The target is a bacterial addiction module antidote protein of the HigA family.

Target sequence: MPTKRSPAHPGGILKRHYLEPLSLTISMVATALGVSRKTVSKIVNEHGDITPDMSLRLAKAFRTTPELWLNLQRNYDLWHASHDSHAWQRARIVMAHSTHGSAHSRSAWAF

Starting nanobody, numbered sequentially along the chain: DVQLVESGGGLVQPGGSLRLSCAASESQVYKADAAWYRQGPGEQRELVAIILLQGPLPYADSVKGRFTISRDNAKNMVYLLMSNLRPEDTAVYYCNRTYGEPWGQGTQVTVSS

This is the structural model for those sequences.
């Protein structure tokens, strides 16, 4: 289960540890990333997601790995999906039928 | 009012090790994110390491494998363990837990033979 506390949004990490401490403006970052100021603003205000394309741009611009940004986004999204909605709770374990009619079912589907 | 005090710097030979410490005057700040930055002679300040509540983020390429950020919540301390130091690591090192100003005075690390 995800933790009780919501994880940080990757845009918040970008703002708090990269932009503000290093005196980087939204305009400077947008120019470096090759995207609009609106795109950067949405991210740093935690309204825009880090897409795979954005993760590559951020990794290049700030000399990080793309996985740093994607993992932050994944953790944020998973926590909110699990805490903000209940529809997923209707999912059931996938069970395979045994040829003997017993509960000796093997692993779930091979995907 | 938060005051940040960095310590543990000094003069070391290449290949040496140092542990930097960061203290803050207000304890609740230490339960959130923290980061280390450095500024070398004639250089802009650069991010070195970040630690979140759940642990460190990946390090900058220049220090990966040599530096480790950690914290001790009981003591409200954040640390930067530096090993295999190189002359290019010479800089004033700053801890930041306020996401910008105020900055502490920093602690000087000088790697020289």
């Amino acid at each position: 289960m995800p933790t009780k506390r919501s994880p940080a949004h990757p845009g918040g990490i970008l703002k708090r540890h990269y932009l503000e401490p290093l005196s980087l403006t939204i305009s400077m970052v947008a120019t470096a990333l090759g995207v609009s100021r609106k795109t950067v603003s949405k991210i740093v205000n935690e309204h825009g997601d880090i897409t795979p394309d954005m993760s590559l741009r951020l990794a290049k611009a700030f000399r990080t790995t793309p996985e740093l940004w994607l993992n932050l986004q994944r953790n944020y999204d998973l926590w909110h999906a699990s805490h903000d909605s209940h529809a997923w709770q209707r999912a059931r374990i996938v069970m395979a039928h045994s040829t003997h009619g017993s509960a000796h079912s093997r692993s779930a589907w091979a995907f | 009012d938060v005051q940040l005090v960095e310590s543990g710097g000094g003069l070391v030979q290449p290949g040496g090790s140092l542990r930097l410490s960061c203290a803050a005057s207000e304890s609740q700040v230490y339960k959130a994110d923290a980061a280390w930055y450095r500024q070398g002679p004639g250089e802009q300040r650069e991010l070195v390491a970040i630690i979140l509540l759940q642990g460190p983020l990946p390090y900058a390429d220049s220090v990966k494998g040599r530096f480790t950020i950690s914290r001790d919540n009981a003591k409200n301390m954040v640390y930067l363990l530096m090993s295999n130091l190189r002359p290019e690591d010479t800089a004033v090192y700053y801890c930041n837990r306020t996401y910008g100003e105020p900055w502490g005075q920093g602690t000087q690390v000088t790697v020289s033979s």

All structures and binding effects here come from computation, and none is an experimental observation.

## Step 1

K31H/L57Y/Y99D/G100A is predicted to weaken binding greatly relative to the starting design, which remains the template (the best design so far). In the template, L57 rests on target L72, Y99 lies against target R16 and H17, and G100 grazes target P21, while K31 has no stable partner. In the variant the pose shifts, and none of the four new residues holds a contact. Lost packing in CDR2 and CDR3 is a plausible cause, though no single replacement can be blamed.

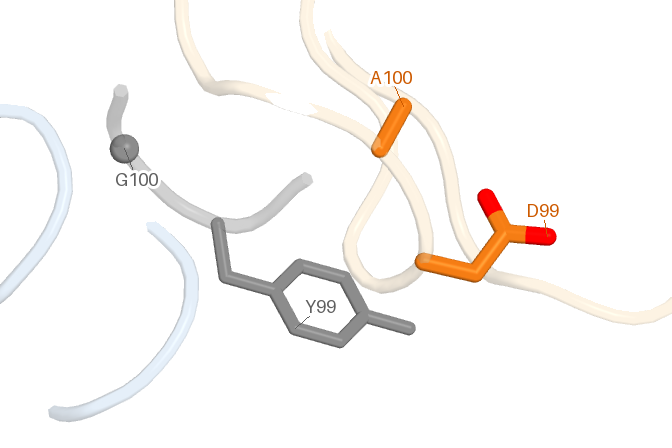
Y99D and G100A, with old side chains in gray and new ones in orange; target residues, blue in these close-ups, are too distant to appear here. Throughout, dashed lines are the polar contacts of just the one model drawn; the text goes by what most predictions agree on, which may be fewer bonds.

## Step 2

Computed against the template, G100E is strongly negative for binding. The CDR3 glycine brushes target P21, whereas the glutamate finds no lasting partner, and neighboring Y99 comes off target H17. Glycine allows backbone shapes that other residues resist, so the loop may need that freedom.

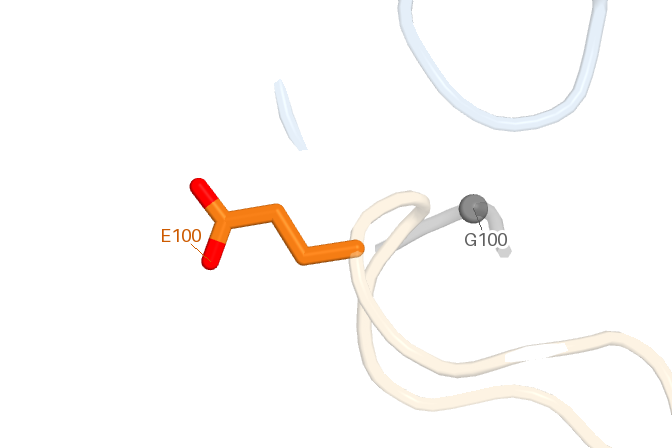
G100E, with no target residue near enough to be drawn.

## Step 3

The A34V/I50L/L53F/Y99W variant's predicted affinity is much lower than the template's. Before the change, A34 just reaches target H17, I50 packs against target H17 and Y18, L53 against target R5, and Y99 against target R16 and H17. The variant cannot be placed reliably, so its contacts are unknown. Three of these four sites border H17, and extra or reshaped bulk may crowd it.

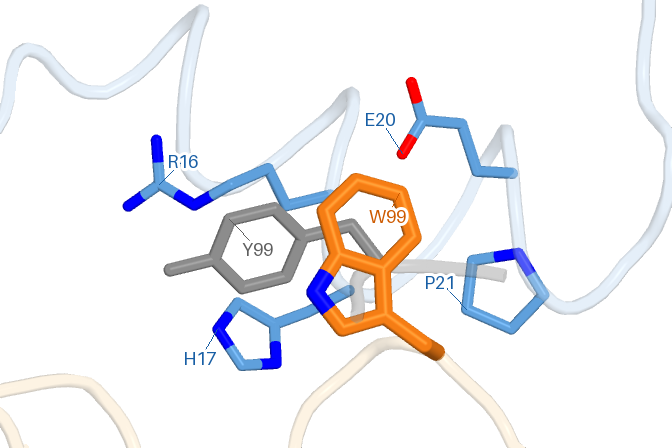
Y99W with target R16, H17, E20 and P21.

## Step 4

With A34K/L52M/L53A/G100V, the modelled binder falls far short of the template. No dependable binding mode emerges. The replacements alter two CDR2 leucines, L52 on target I13 and L53 on target R5, as well as the small residues beside target H17 and P21. Trimming L53 probably costs packing, and lysine is a long, charged substitute for A34, but their effects cannot be separated.

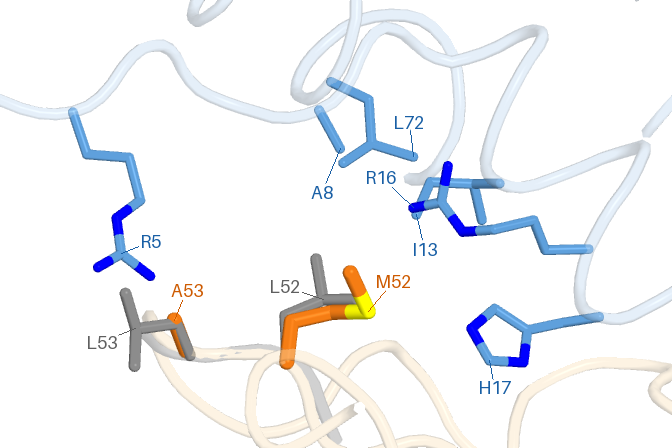
L52M and L53A with target R5, I13, H17 and L72.

## Step 5

For I50Y/L52Y/P58N/Y99A, predicted binding worsens sharply. The template's I50, L52 and P58 form a nonpolar surface against target H17, Y18, I13 and L68, while Y99 covers target R16 and H17. The variant's position on the target is uncertain. Two tyrosines may be too much for a surface built from smaller aliphatic side chains.

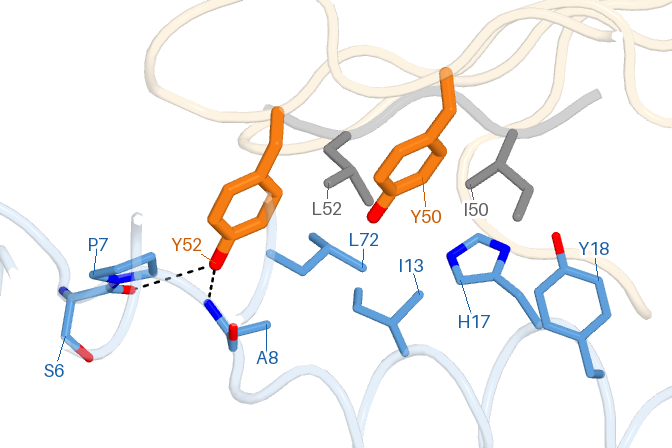
L52Y and I50Y with target I13, H17, Y18 and L72.

## Step 6

K31L probably brings a large loss in affinity, according to the prediction. Neither lysine nor leucine at this CDR1 position keeps a steady hold on the target. The only difference in contacts is that binder Y99 leaves target H17, which does little to explain so large an effect.

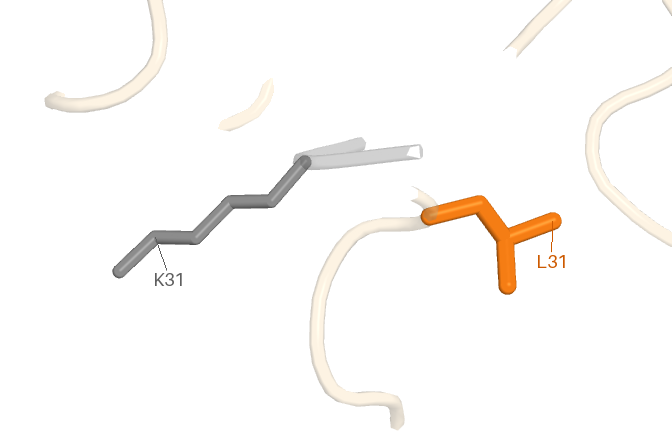
K31L, with no target residue within drawing range.

## Step 7

L52V is predicted to improve binding, and the variant becomes the template. Leucine at this CDR2 position packs against target I13, while valine reaches both I13 and L72. Binder D33 also gains packing on target I13, and binder A35 and Y37 on target H17. The shorter side chain may let the nanobody settle closer to the target's helices. Binder Y99 loses H17 here too, so that contact appears dispensable.

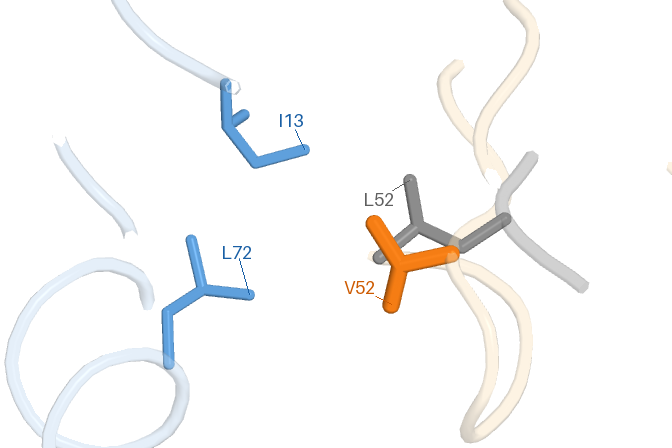
L52V with target I13 and L72.

## Step 8

The computed outcome of I50L/L57N/P58I/N96D is strongly negative for binding compared with the L52V template. In that template, I50 sits on target H17 and Y18, L57 on target L68 and L72, and P58 on target L68. CDR3 residue N96 lightly touches target R16, H17 and P21. The variant has no trustworthy placement. One possible cost is putting a polar asparagine against two target leucines.

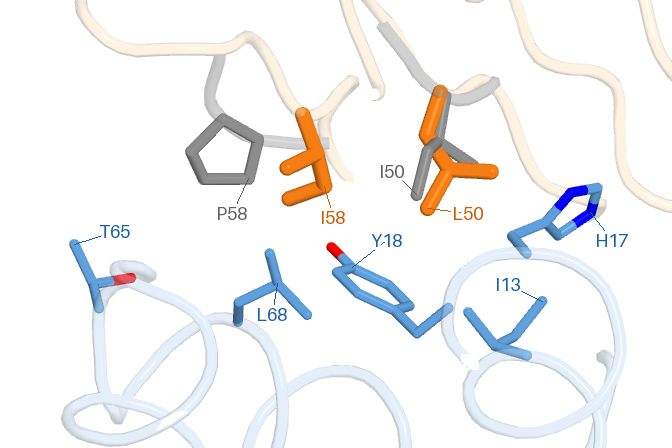
I50L and P58I with target H17, Y18 and L68.

## Step 9

The Y30F/K31R/I50V/Q54D variant's affinity is expected to be lower than the template's. It adopts a different pose, in which positions 30 and 31 lose their faint contact with target R5. Position 50 gives up target H17 and Y18 and only skims target L68. Position 54 moves from target N75 to pack against target H17 and P21, with a hydrogen bond to H17. That new bond apparently does not make up for the original arrangement, and the L52V template stays.

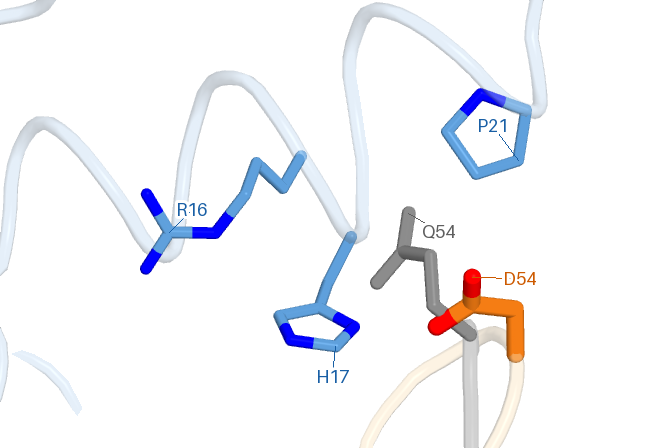
Q54D with target R16, H17 and P21.

## Step 10

With Y30E/P58R/N96R/Y99G, the modelled binder outperforms the template and takes its place. The biggest change in contacts is in CDR2, where P58 packs only on target L68. R58 keeps that contact, adds target T64, and hydrogen-bonds to target Y18 and the backbone of target F62 and R63. Arginine suits such a site because its long stem can pack while its tip donates several hydrogen bonds.

In CDR1, a light touch between Y30 and target R5 becomes a backbone hydrogen bond from E30. In CDR3, R96 packs on target P21, which N96 only grazes. G99 gives up the tyrosine's packing on target R16 and just brushes R16 and E20, while binder G100 gains a backbone hydrogen bond to target E20. Binder Y37 loses target L22. The R58 network is an appealing explanation, but the gain belongs to all four replacements together.

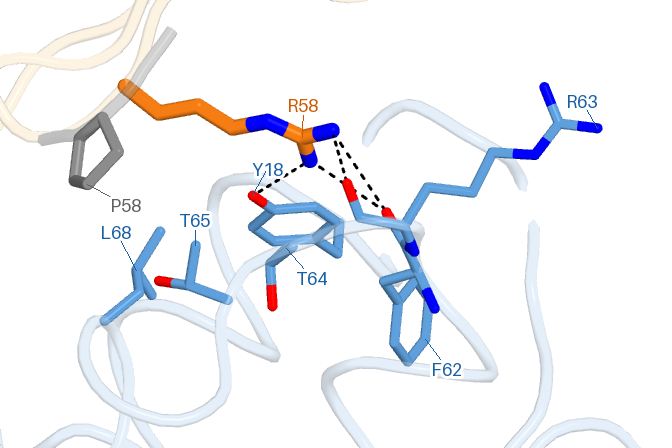
P58R with target Y18, F62, R63, T64 and L68.

## Step 11

With V52Y, predicted binding worsens greatly against the new template. Valine fits against target I13 and L72, whereas the tyrosine variant yields no credible complex. This replacement stands alone and, together with the gain from L52V, suggests that the site has room only for a compact side chain.

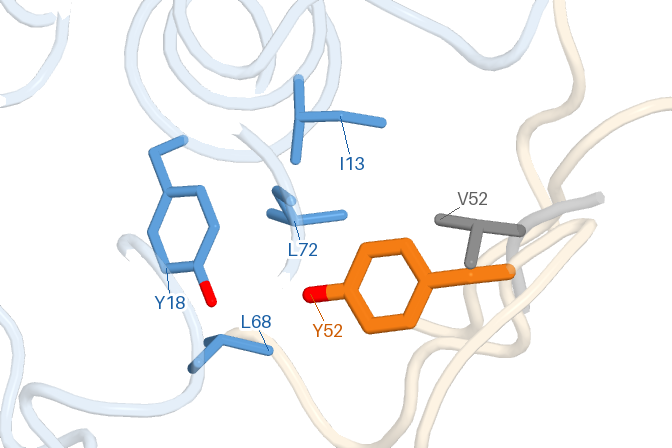
V52Y with target I13, Y18, L68 and L72.

## Step 12

The prediction for K31N/I50W/R58E/G100M is a likely steep loss in affinity. The binding mode is unresolved. Glutamate cannot donate the hydrogen bonds that R58 makes to the target backbone, and tryptophan is far larger than the I50 lying on target H17 and Y18. Methionine may disturb the G100 backbone bond to target E20. K31 packs on target R16 in the template despite their like charges, and any benefit from removing that repulsion is not visible in this combination.

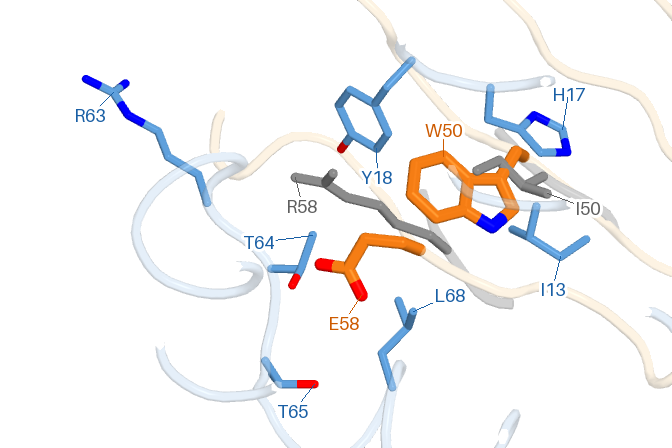
R58E and I50W with target H17, Y18, R63, T64 and L68.

## Step 13

L57I is predicted to weaken binding severely. The CDR2 leucine lies across target L68 and L72, and with isoleucine the nanobody no longer docks convincingly. The two residues have the same size and similar hydrophobicity, so shape may matter: isoleucine branches closer to the backbone. With no reliable structure, this remains an inference.

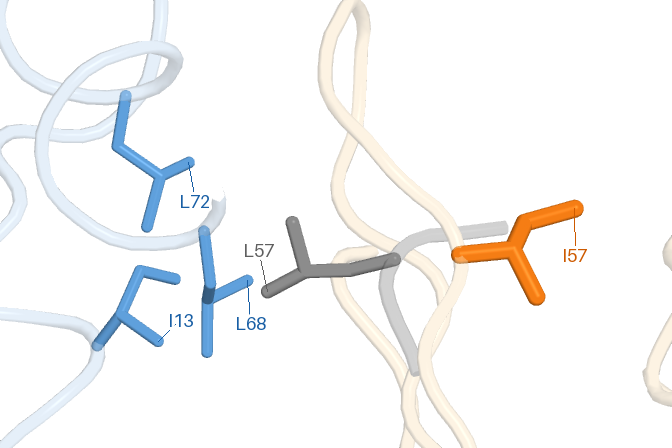
L57I with target I13, L68 and L72.

## Step 14

Computed against the template, I50Y/Q54L/L57Y/G99H is heavily negative for binding. The variant's orientation cannot be established. Tyrosines take the places of I50, on target H17 and Y18, and L57, on target L68 and L72, and could overfill both sites. The variant also swaps the polar Q54 beside target N75 for leucine and adds a ring at G99, near target R16 and E20.

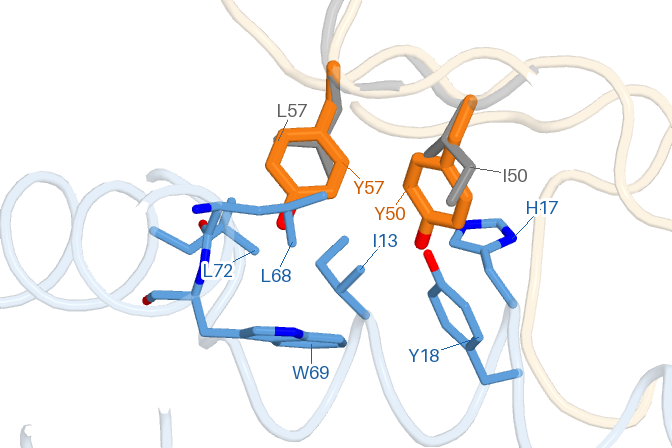
I50Y and L57Y with target H17, Y18, L68 and L72.

## Step 15

The E30Y/D33R/A34M/G100L variant's modelled affinity is far below the template's. No well-defined complex is found. Binder D33 forms a salt bridge with target R16, hydrogen-bonds to target H17, and packs on I13 and H17, so arginine would turn an attraction into a repulsion. The other replacements affect the backbone bonds from E30 to target R5 and from G100 to target E20, and enlarge A34 beside H17. Any of them may contribute.

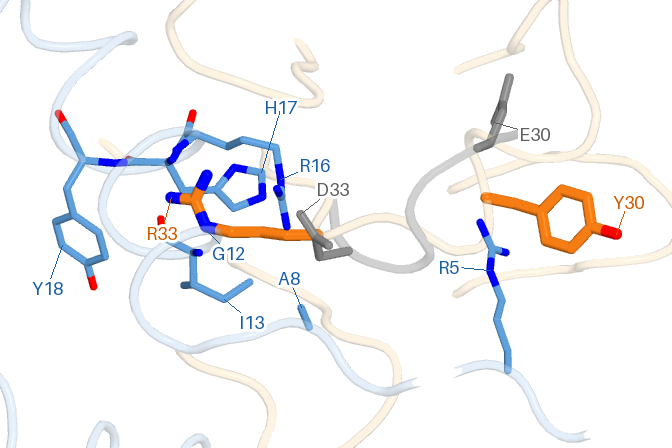
D33R and E30Y with target R5, I13, R16 and H17.

## Step 16

With K31L/D33P/L53F/R96N, the binder is predicted to underperform the template by a wide margin. Its placement is again unreliable. Proline cannot supply the D33 salt bridge to target R16 or the side-chain bond to target H17. Also at stake is the packing of K31 on target R16, L53 on target R5 and P7, and R96 on target P21. K31L is already unfavorable alone on the starting design, so D33P need not be the sole cause.

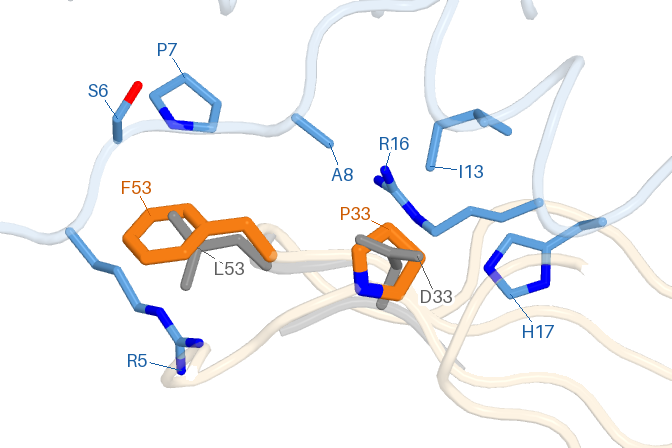
D33P and L53F with target R5, P7, R16 and H17.

## Final design

The best design is the step 10 variant, which carries Y30E/L52V/P58R/N96R/Y99G. It is predicted to bind better than the starting nanobody, and its interface is modelled with confidence.

Final sequence: DVQLVESGGGLVQPGGSLRLSCAASESQVEKADAAWYRQGPGEQRELVAIIVLQGPLRYADSVKGRFTISRDNAKNMVYLLMSNLRPEDTAVYYCRRTGGEPWGQGTQVTVSS

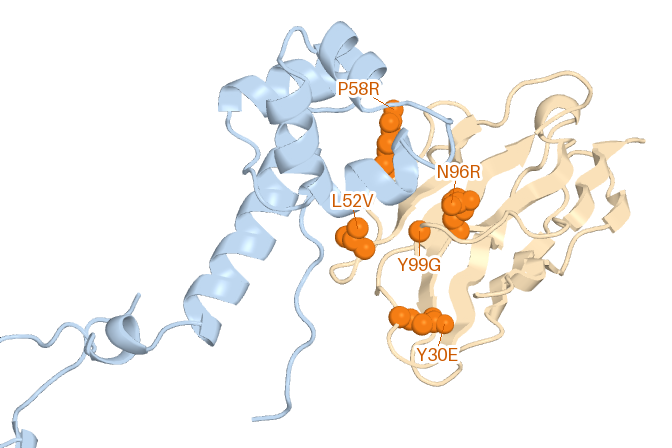
The final complex, with the target in pale blue, the binder in pale orange and the side chains that differ from the start as orange spheres.

## What the target wants

The predictions favor a binder that surrounds target R16, H17 and Y18. Acidic D33 pairs with R16 and bonds to H17, Y37 bonds to the H17 backbone, and A35, L47 and I50 provide nonpolar packing on H17 and Y18.

On the hydrophobic patch of target I13, L68 and L72, they favor compact valine at binder position 52 and leucine at 57, both supported by single replacements. Next to this patch, arginine at 58 reaches target Y18 and the F62 and R63 backbone, although it is tested only in combination.

At the edges, the favored design has E30 and L53 on the target's N-terminal loop, Q54 on target N75, and R96 and W103 on target P21. Glycines occupy 99 and 100, with the G100 backbone bonded to target E20.

The clearest things to avoid are tyrosine at 52, isoleucine at 57, glutamate at 100 and leucine at 31, each predicted to be very costly alone in the template where it is tested. Every variant that changes D33, A34, I50 or L53 also fares worse, but always alongside other replacements, so the case for keeping those residues is less direct.